Mutating a minibinder against stromal cell derived factor 2 like 1

The starting design was a 76-residue minibinder of three helices and a short strand, modelled against stromal cell derived factor 2 like 1. All structures and binding effects described here were predicted by computer, and none was measured in the laboratory.

Target sequence: MRGGCRLLPVLLLCGLCGGREPAPGAVTCGSVLKLLNTRHSVRLHSHEVKYGSGSGQQSVTGVEASDDANSYWRIRGRTDGSCQRGTPVKCGQAIRLTHVNTGKNLHTHHFPSPLSNNQEVSAFGDDGEGDDLDIWIVQCSGTHWEREDAVRFKHVGTEVFLSITGEQYGHPIRGQREVHGMPTANHHNYWKAMEGVFIKPSTDLAKHDEL

Starting binder: MSEKEELEEFEKELYEVAYALIEFGFEVTYYQESILDVYAELFVEQIELLSGEKLSEKEKELARRVYKEVAREYYQ

Predicted structure:
């Protein structure tokens, strides 16, 4: 009956469960990370600047600064229960990418993008809740999304790939790259998981969201 | 036990859990001071999930402070 027992389950799960790990280097559900476009060496970014055209939603861009605090995205499942924390993300799995600082989800709809007239990509929703246009398939080879591998994100609703082709904005977001959806898989739509906090996989005893 | 004493005991638990999660539960691939608040929020979320506890606002603030202190020591 010590007063120090409220968090005992956390210690037990870390000590007992941490020794059994699935494939090291997998990207896991609940992890927070930056996403690098490998062709243009910019990281996926957003902040409270809305497009002046198209949807009028929060802009999503590519930035060169590797220390940009607005480039962190949370990996979540299609539904809150479909991607339990610490579970490796499978190739072909449907996910949401929630912008950490604004709580909006990576989103796309049939609007023209401002610079290239491709499909506009935006951040949408409130506190991690949005609509069915926030769902992306992780397209990769093998079984799981590995941190060292380049992957594509294919939008479920419109089948475009998250892409950058090099177009740059002027003031006030000068130097940032346009991010958009394209229908064709090519070298413009490869992304790597980069800087972040990765939740290590846990045993079956630790994977219940309700506990 | 008073509320102050309960919070002090909880703080001791938070230090133990912070070391455990940093060592065994998380992998931080890039440490920077400017994003430490984001990592501290992930810590709060993880301890609520794994413990089944729902923390008060005071307890969350304490947890964020404890995590940041431990992380600064551990990664630097």
């Amino acid at each position: 009956m010590r007063g120090g027992c409220r968090l005992l389950p956390v210690l037990l799960l870390c000590g007992l469960c941490g020794g059994r790990e699935p494939a090291p280097g997998a990207v896991t559900c609940g992890s927070v990370l930056k996403l690098l476009n490998t062709r243009h060496s910019v990281r996926l970014h957003s902040h409270e600047v809305k497009y002046g055209s198209g949807s009028g939603q929060q802009s999503v861009t590519g930035v060169e600064a590797s220390d940009d605090a607005n480039s962190y995205w949370r990996i979540r499942g299609r539904t809150d229960g479909s991607c339990q924390r610490g579970t490796p993300v499978k190739c072909g799995q449907a996910i949401r990418l929630t912008h950490v600082n604004t709580g909006k989800n990576l989103h796309t709809h049939h609007f023209p993008s401002p610079l290239s007239n491709n499909q506009e990509v935006s951040a949408f929703g409130d506190d991690g809740e949005g609509d069915d246009l926030d769902i992306w398939i992780v397209q990769c080879s093998g079984t799981h999304w590995e941190r060292e591998d380049a992957v594509r994100f294919k939008h479920v609703g419109t089948e475009v790939f998250l892409s950058i082709t090099g177009e740059q904005y002027g003031h006030p977001i000068r130097g940032q790259r346009e991010v958009h959806g394209m229908p064709t898989a090519n070298h413009h739509n490869y992304w790597k998981a980069m800087e972040g906090v990765f939740i290590k996989p846990s045993t079956d005893l630790a994977k219940h969201d309700e506990l | 036990m008073s509320e102050k004493e309960e919070l002090e005991e909880f703080e001791k638990e938070l230090y133990e859990v912070a070391y455990a999660l940093i060592e065994f539960g998380f992998e931080v691939t890039y440490y920077q001071e400017s994003i430490l608040d984001v990592y501290a929020e992930l810590f709060v979320e993880q301890i609520e999930l794994l413990s089944g506890e729902k923390l008060s606002e005071k307890e969350k603030e304490l947890a964020r402070r404890v995590y940041k202190e431990v992380a600064r020591e551990y990664y630097q």

The binder's first helix lay along the target's N-terminal segment, from G4 to C14. Its strand paired with the target strand around G196 and F198, while its second helix covered target V32, Y72 and V197 and reached R74 and R85. Each mutant was built on the running best and compared with it.

1. F10Y altered a first-helix phenylalanine that rested against target R6 and L7. Predicted binding was unchanged. Tyrosine kept both contacts, and its hydroxyl apparently added nothing useful.

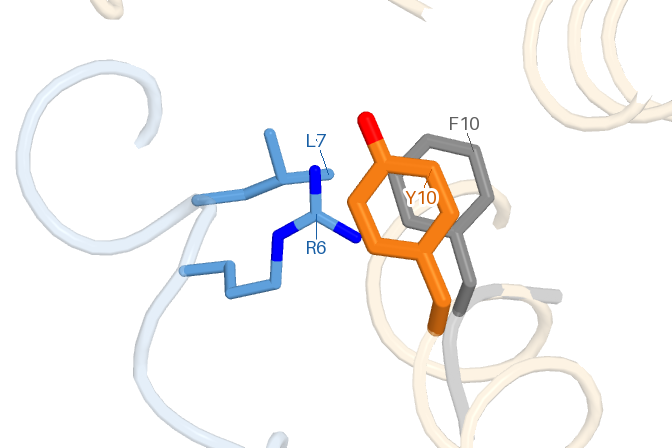
F10Y beside target R6 and L7, with the old side chain gray, the new one orange and target residues blue. Each close-up shows one of several predicted models, with close polar atoms joined by dashes; the text goes by what most predictions agree on, which may be fewer bonds.

2. L50W replaced a second-helix leucine lying against target V10 and L13. The mutant performed about the same in silico. Tryptophan also reached target C14 and C17, so there seemed to be room for a larger group, but no reward for it.

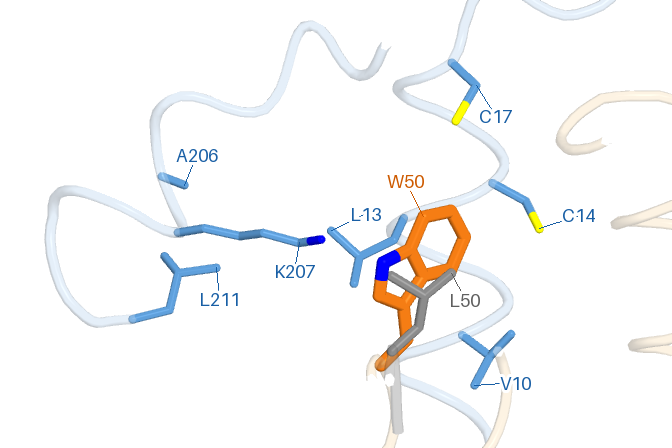
L50W with target residues including V10, L13, C14 and C17.

3. F10W returned to the ring that met target R6 and L7. Again, predicted binding held level. The indole preserved both contacts and binder E13 gained a hydrogen bond to the target G4 backbone, suggesting that different aromatics could serve here.

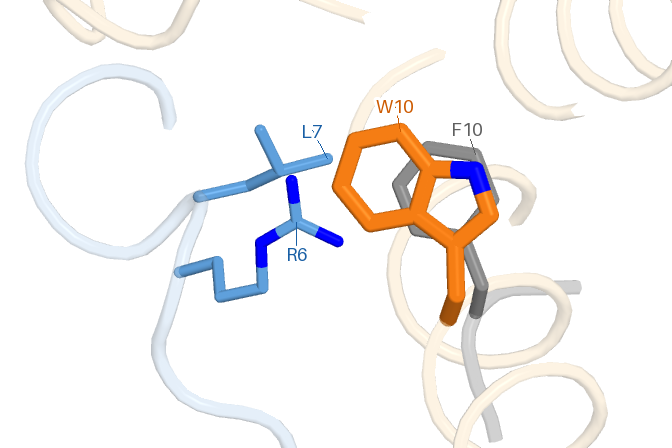
F10W next to target R6 and L7.

4. E13D shortened a first-helix glutamate that ran along target G4 to L7 and hydrogen-bonded to the R6 and L7 backbone. It was expected neither to help nor to hurt. Aspartate touched only target C5 and L7 and lost those bonds, which were therefore probably dispensable.

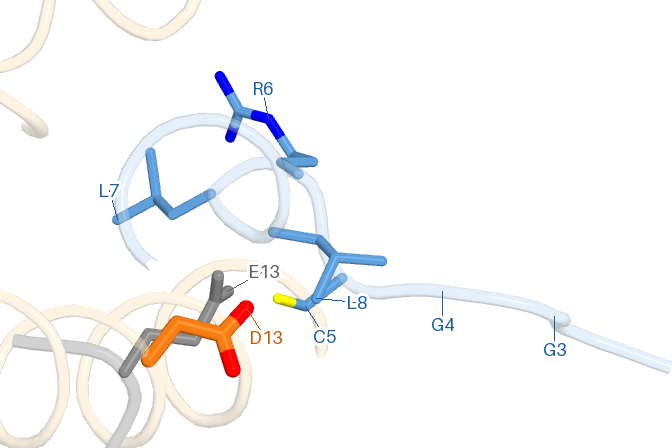
E13D and the target stretch from G3 to L8.

5. E45Y changed a second-helix glutamate that formed salt bridges with target R74 and R85. The mutant underperformed in silico. It could not be placed reliably on the target, so its contacts were unknown, though losing an acid between two arginines was a plausible cause.

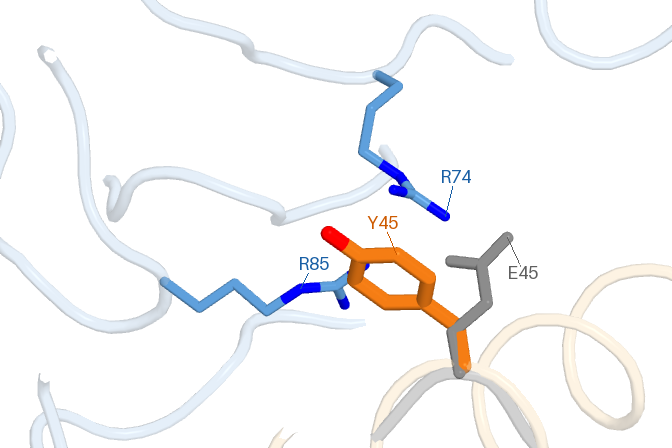
E45Y laid onto the earlier design's pose, with target R74 and R85.

6. L49H, a turn farther along, replaced a leucine in contact with target R85 and D209. Predicted binding improved greatly, and this became the running best. Histidine stayed against R85 and left D209, while the backbone of binder L42 gained a hydrogen bond to R85. A polar ring may have suited the arginine better, although these small shifts did not fully explain so large a gain.

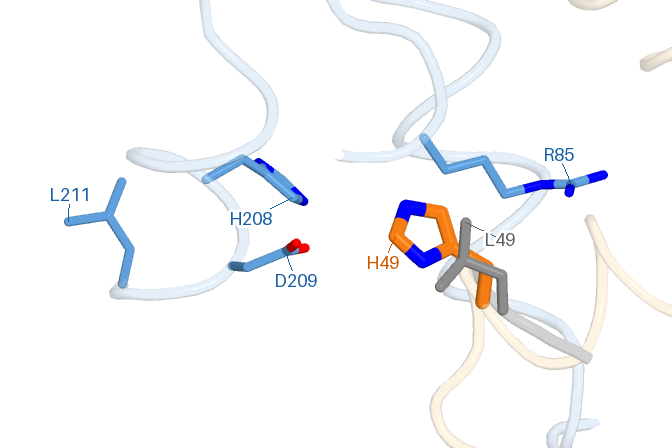
L49H with target R85, H208, D209 and L211.

7. F26I altered the start of the binder strand, where phenylalanine sat against target V197 and I199. It was predicted to destabilize the complex severely. Isoleucine only grazed target V197 and F198, and binder Q46 now touched I199. The shorter, branched side chain probably could not cover this hydrophobic patch as the ring had.

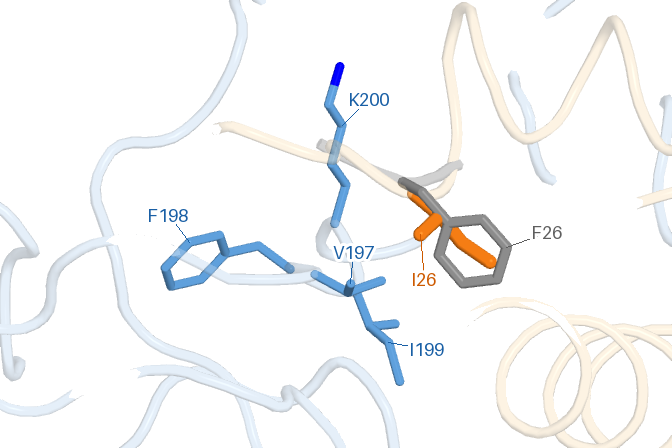
F26I facing target V197, F198, I199 and K200.

8. S34D changed a second-helix serine that merely brushed target A69. The mutant outperformed the running best in silico and took its place. Aspartate formed a salt bridge with target K34, hydrogen-bonded to Y72 and touched D67 and A69, while the nearby binder loop rearranged its contacts. An underused position had gained a charged partner, the likely source of the benefit.

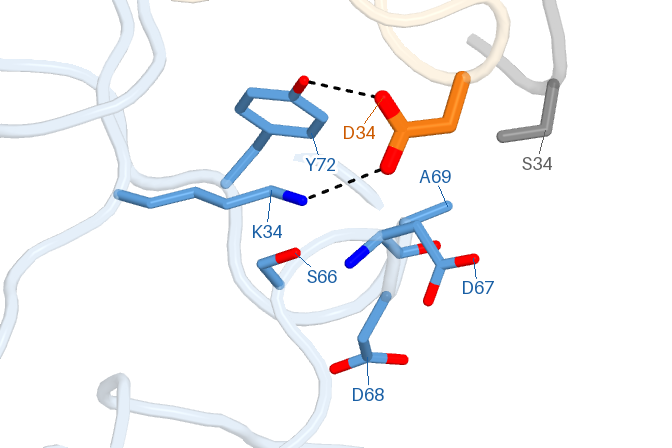
S34D among target K34, D67, A69 and Y72.

9. Q46E replaced a second-helix glutamine that hydrogen-bonded to target R85. Predicted binding did not shift appreciably. The hydrogen bond became a salt bridge, perhaps worth little because binder E45 already paired with that arginine.

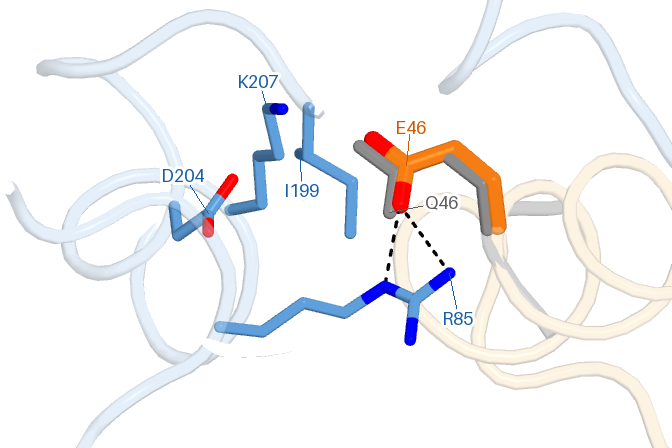
Q46E with target R85, I199, D204 and K207.

10. F24Y added a hydroxyl to the ring at the end of the first helix, which lay against target C14 and G18. The mutant was far inferior by the score. Tyrosine kept C14 but lost G18, and hydrogen bonds from binder E13 to target G4 and binder Q32 to target S66 disappeared. These modest losses did not readily account for such a drop.

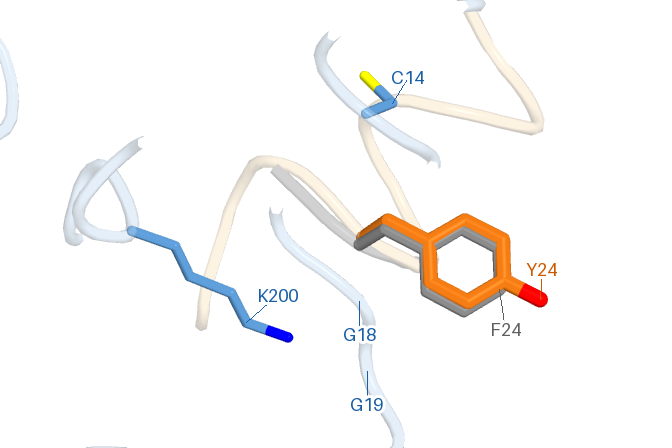
F24Y near target C14, G18, G19 and K200.

11. E9Y+E16H+F24D+I47E changed three first-helix residues and one in the second helix. E9 had skimmed target G4, E16 had touched L11, F24 had met C14 and G18, and I47 had rested on V10. Together they were expected to hurt badly. Binder Y9 still skimmed G4, H16 had no stable partner, D24 only grazed target K200, and E47 remained against V10. Putting acids into hydrophobic contacts may have been costly, but no mutation could be blamed individually.

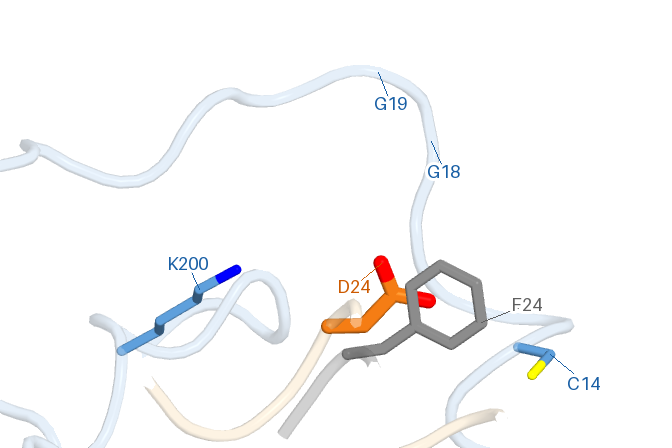
F24D, one of this mutant's changes, with target C14, G18, G19 and K200.

12. F10L put an aliphatic side chain in place of the ring adjoining target R6 and L7. Predicted binding was sharply reduced. Leucine retained L7 but lost R6, and the same E13 and Q32 hydrogen bonds vanished as with F24Y. Since tyrosine and tryptophan were tolerated, the position seemed to need a broad aromatic face.

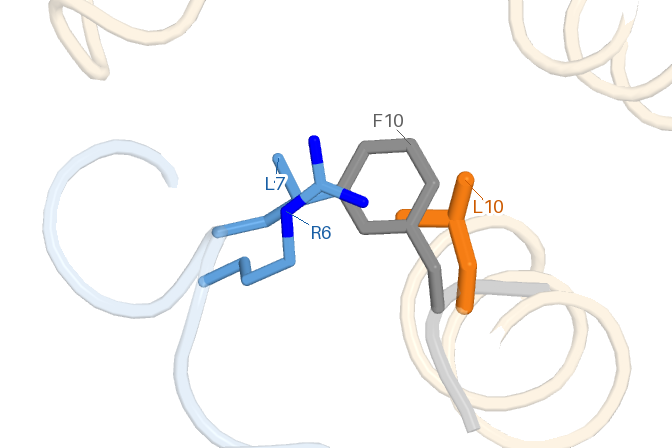
F10L alongside target R6 and L7.

13. F24Y+T29D+Q46E+Y67F combined two earlier mutations with two new ones. F24 had touched target C14 and G18, and Q46 had bonded to R85. In the strand, T29 had touched target F198 and bonded to the M194 and G196 backbone, while third-helix Y67 had no lasting target contact. The combination was superior by the score and became the running best.

Binder D29 kept the strand pairing with target G196 and the F198 contact, and added a salt bridge with R147. Binder E46 paired with target R85, Y24 touched only C14, and F67 remained uninvolved. The R147 bridge was an attractive explanation, since F24Y alone had been predicted to hurt and Q46E to be neutral. However, T29D was never isolated, and Y67F or the combination itself may have mattered.

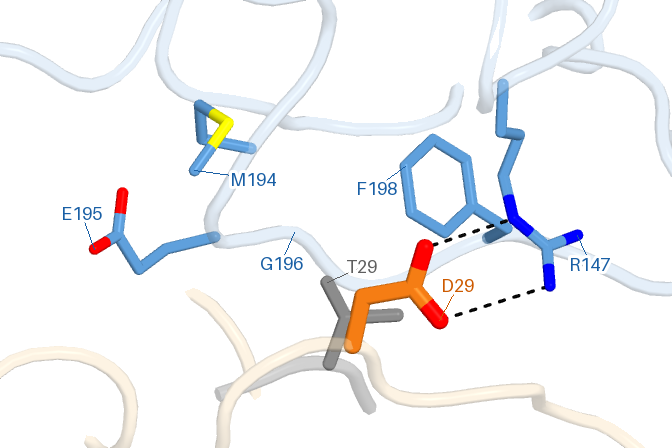
T29D, one of this mutant's changes, with target R147, M194, G196 and F198.

14. E59Q neutralized a third-helix glutamate paired with target R6. The mutant matched the running best in silico. Glutamine made no persistent target contact, so the bridge appeared expendable, perhaps because binder E53 also paired with R6. Binder F10 lost its R6 contact too, suggesting that this loss alone had not explained F10L.

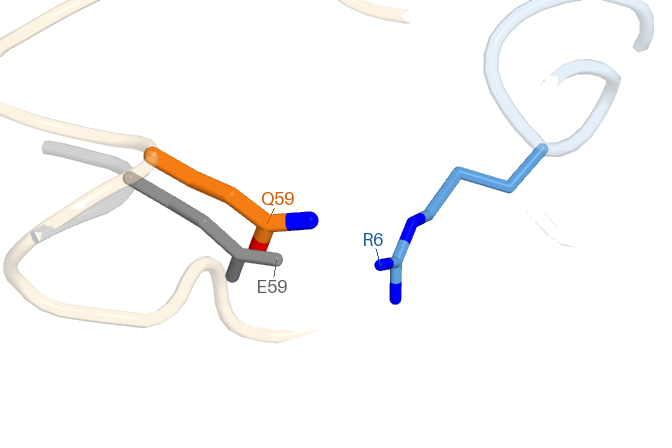
E59Q and target R6.

15. E27F changed a strand glutamate whose contact in the running best was a backbone hydrogen bond with target F198. It was predicted to destabilize the complex. Phenylalanine kept that bond and touched target A23, P24, R147 and F198, but binder D29 no longer nestled against R147. The ring may have crowded that pairing, or removed useful negative charge near the arginine.

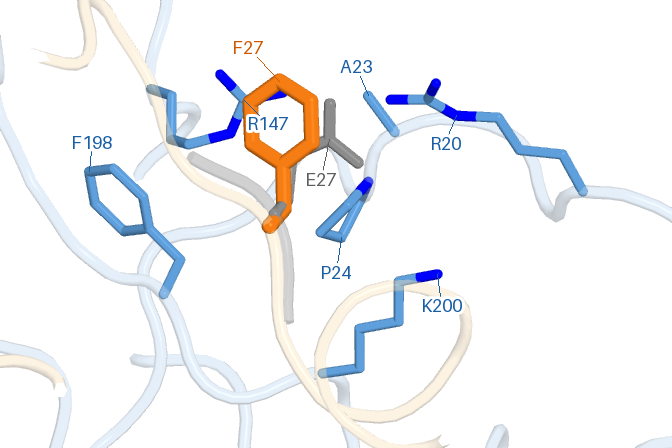
E27F with target residues including A23, P24, R147 and F198.

16. E53D shortened a loop glutamate that formed a salt bridge with target R6. Predicted binding stayed much as it was. Aspartate made the same bridge, so either length of acid apparently sufficed.

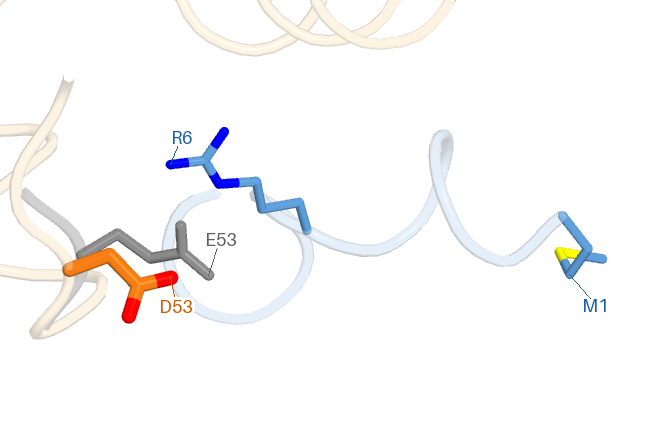
E53D with target M1 and R6.

17. Y24R replaced the first-helix tyrosine resting against target C14. The score showed no real difference. Arginine also touched C14, presumably through its aliphatic stem, so in this background a ring did not seem necessary.

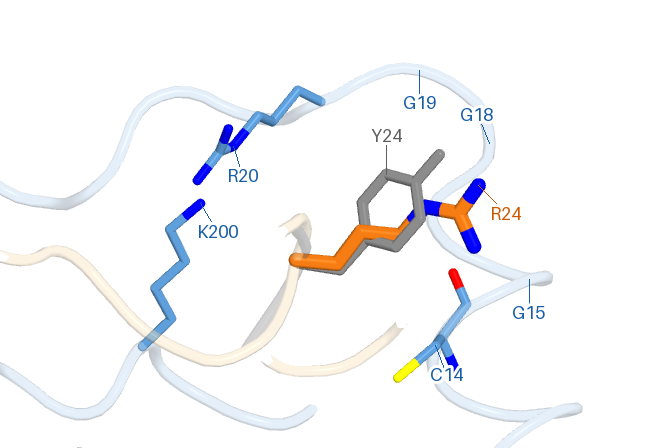
Y24R near target C14, G18, R20 and K200.

The best design overall was mutant 13, carrying F24Y+T29D+S34D+Q46E+L49H+Y67F. It far outperformed the start in silico, and its interface was predicted with confidence.

Final binder: MSEKEELEEFEKELYEVAYALIEYGFEVDYYQEDILDVYAELFVEEIEHLSGEKLSEKEKELARRVFKEVAREYYQ

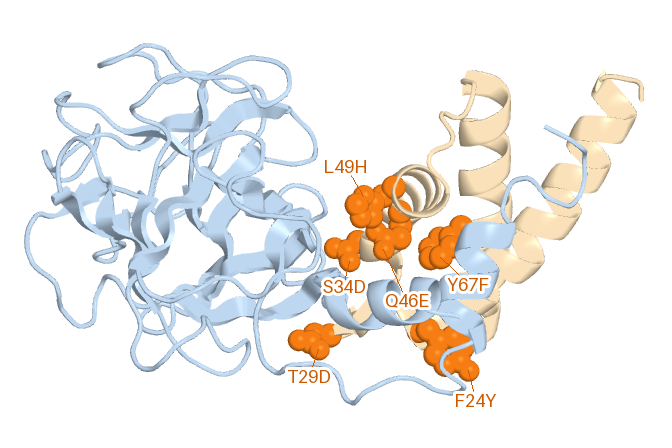
The final complex, with the target pale blue, the binder pale orange and side chains that differ from the start as orange spheres.

The predictions favored a binder that paired its strand with target G196 and F198 and kept hydrophobic side chains against V197 and the N-terminal helix. Aromatics were preferred at binder position 10, beside target R6 and L7, and at position 26, over V197 and I199. Around these, the models favored polar partners for the target's basic residues: binder D34 for K34, E45 for R74 and R85, H49 for R85 and, less certainly, D29 for R147. Binder positions 13, 46, 50, 53 and 59 tolerated the changes tried, while the effect of position 24 seemed to depend on its background. The predictions argued against trading the rings at 10 and 26 for smaller aliphatic groups, replacing the acids at 27 and 45 with aromatics and, more tentatively, placing acids against the target's hydrophobic helix.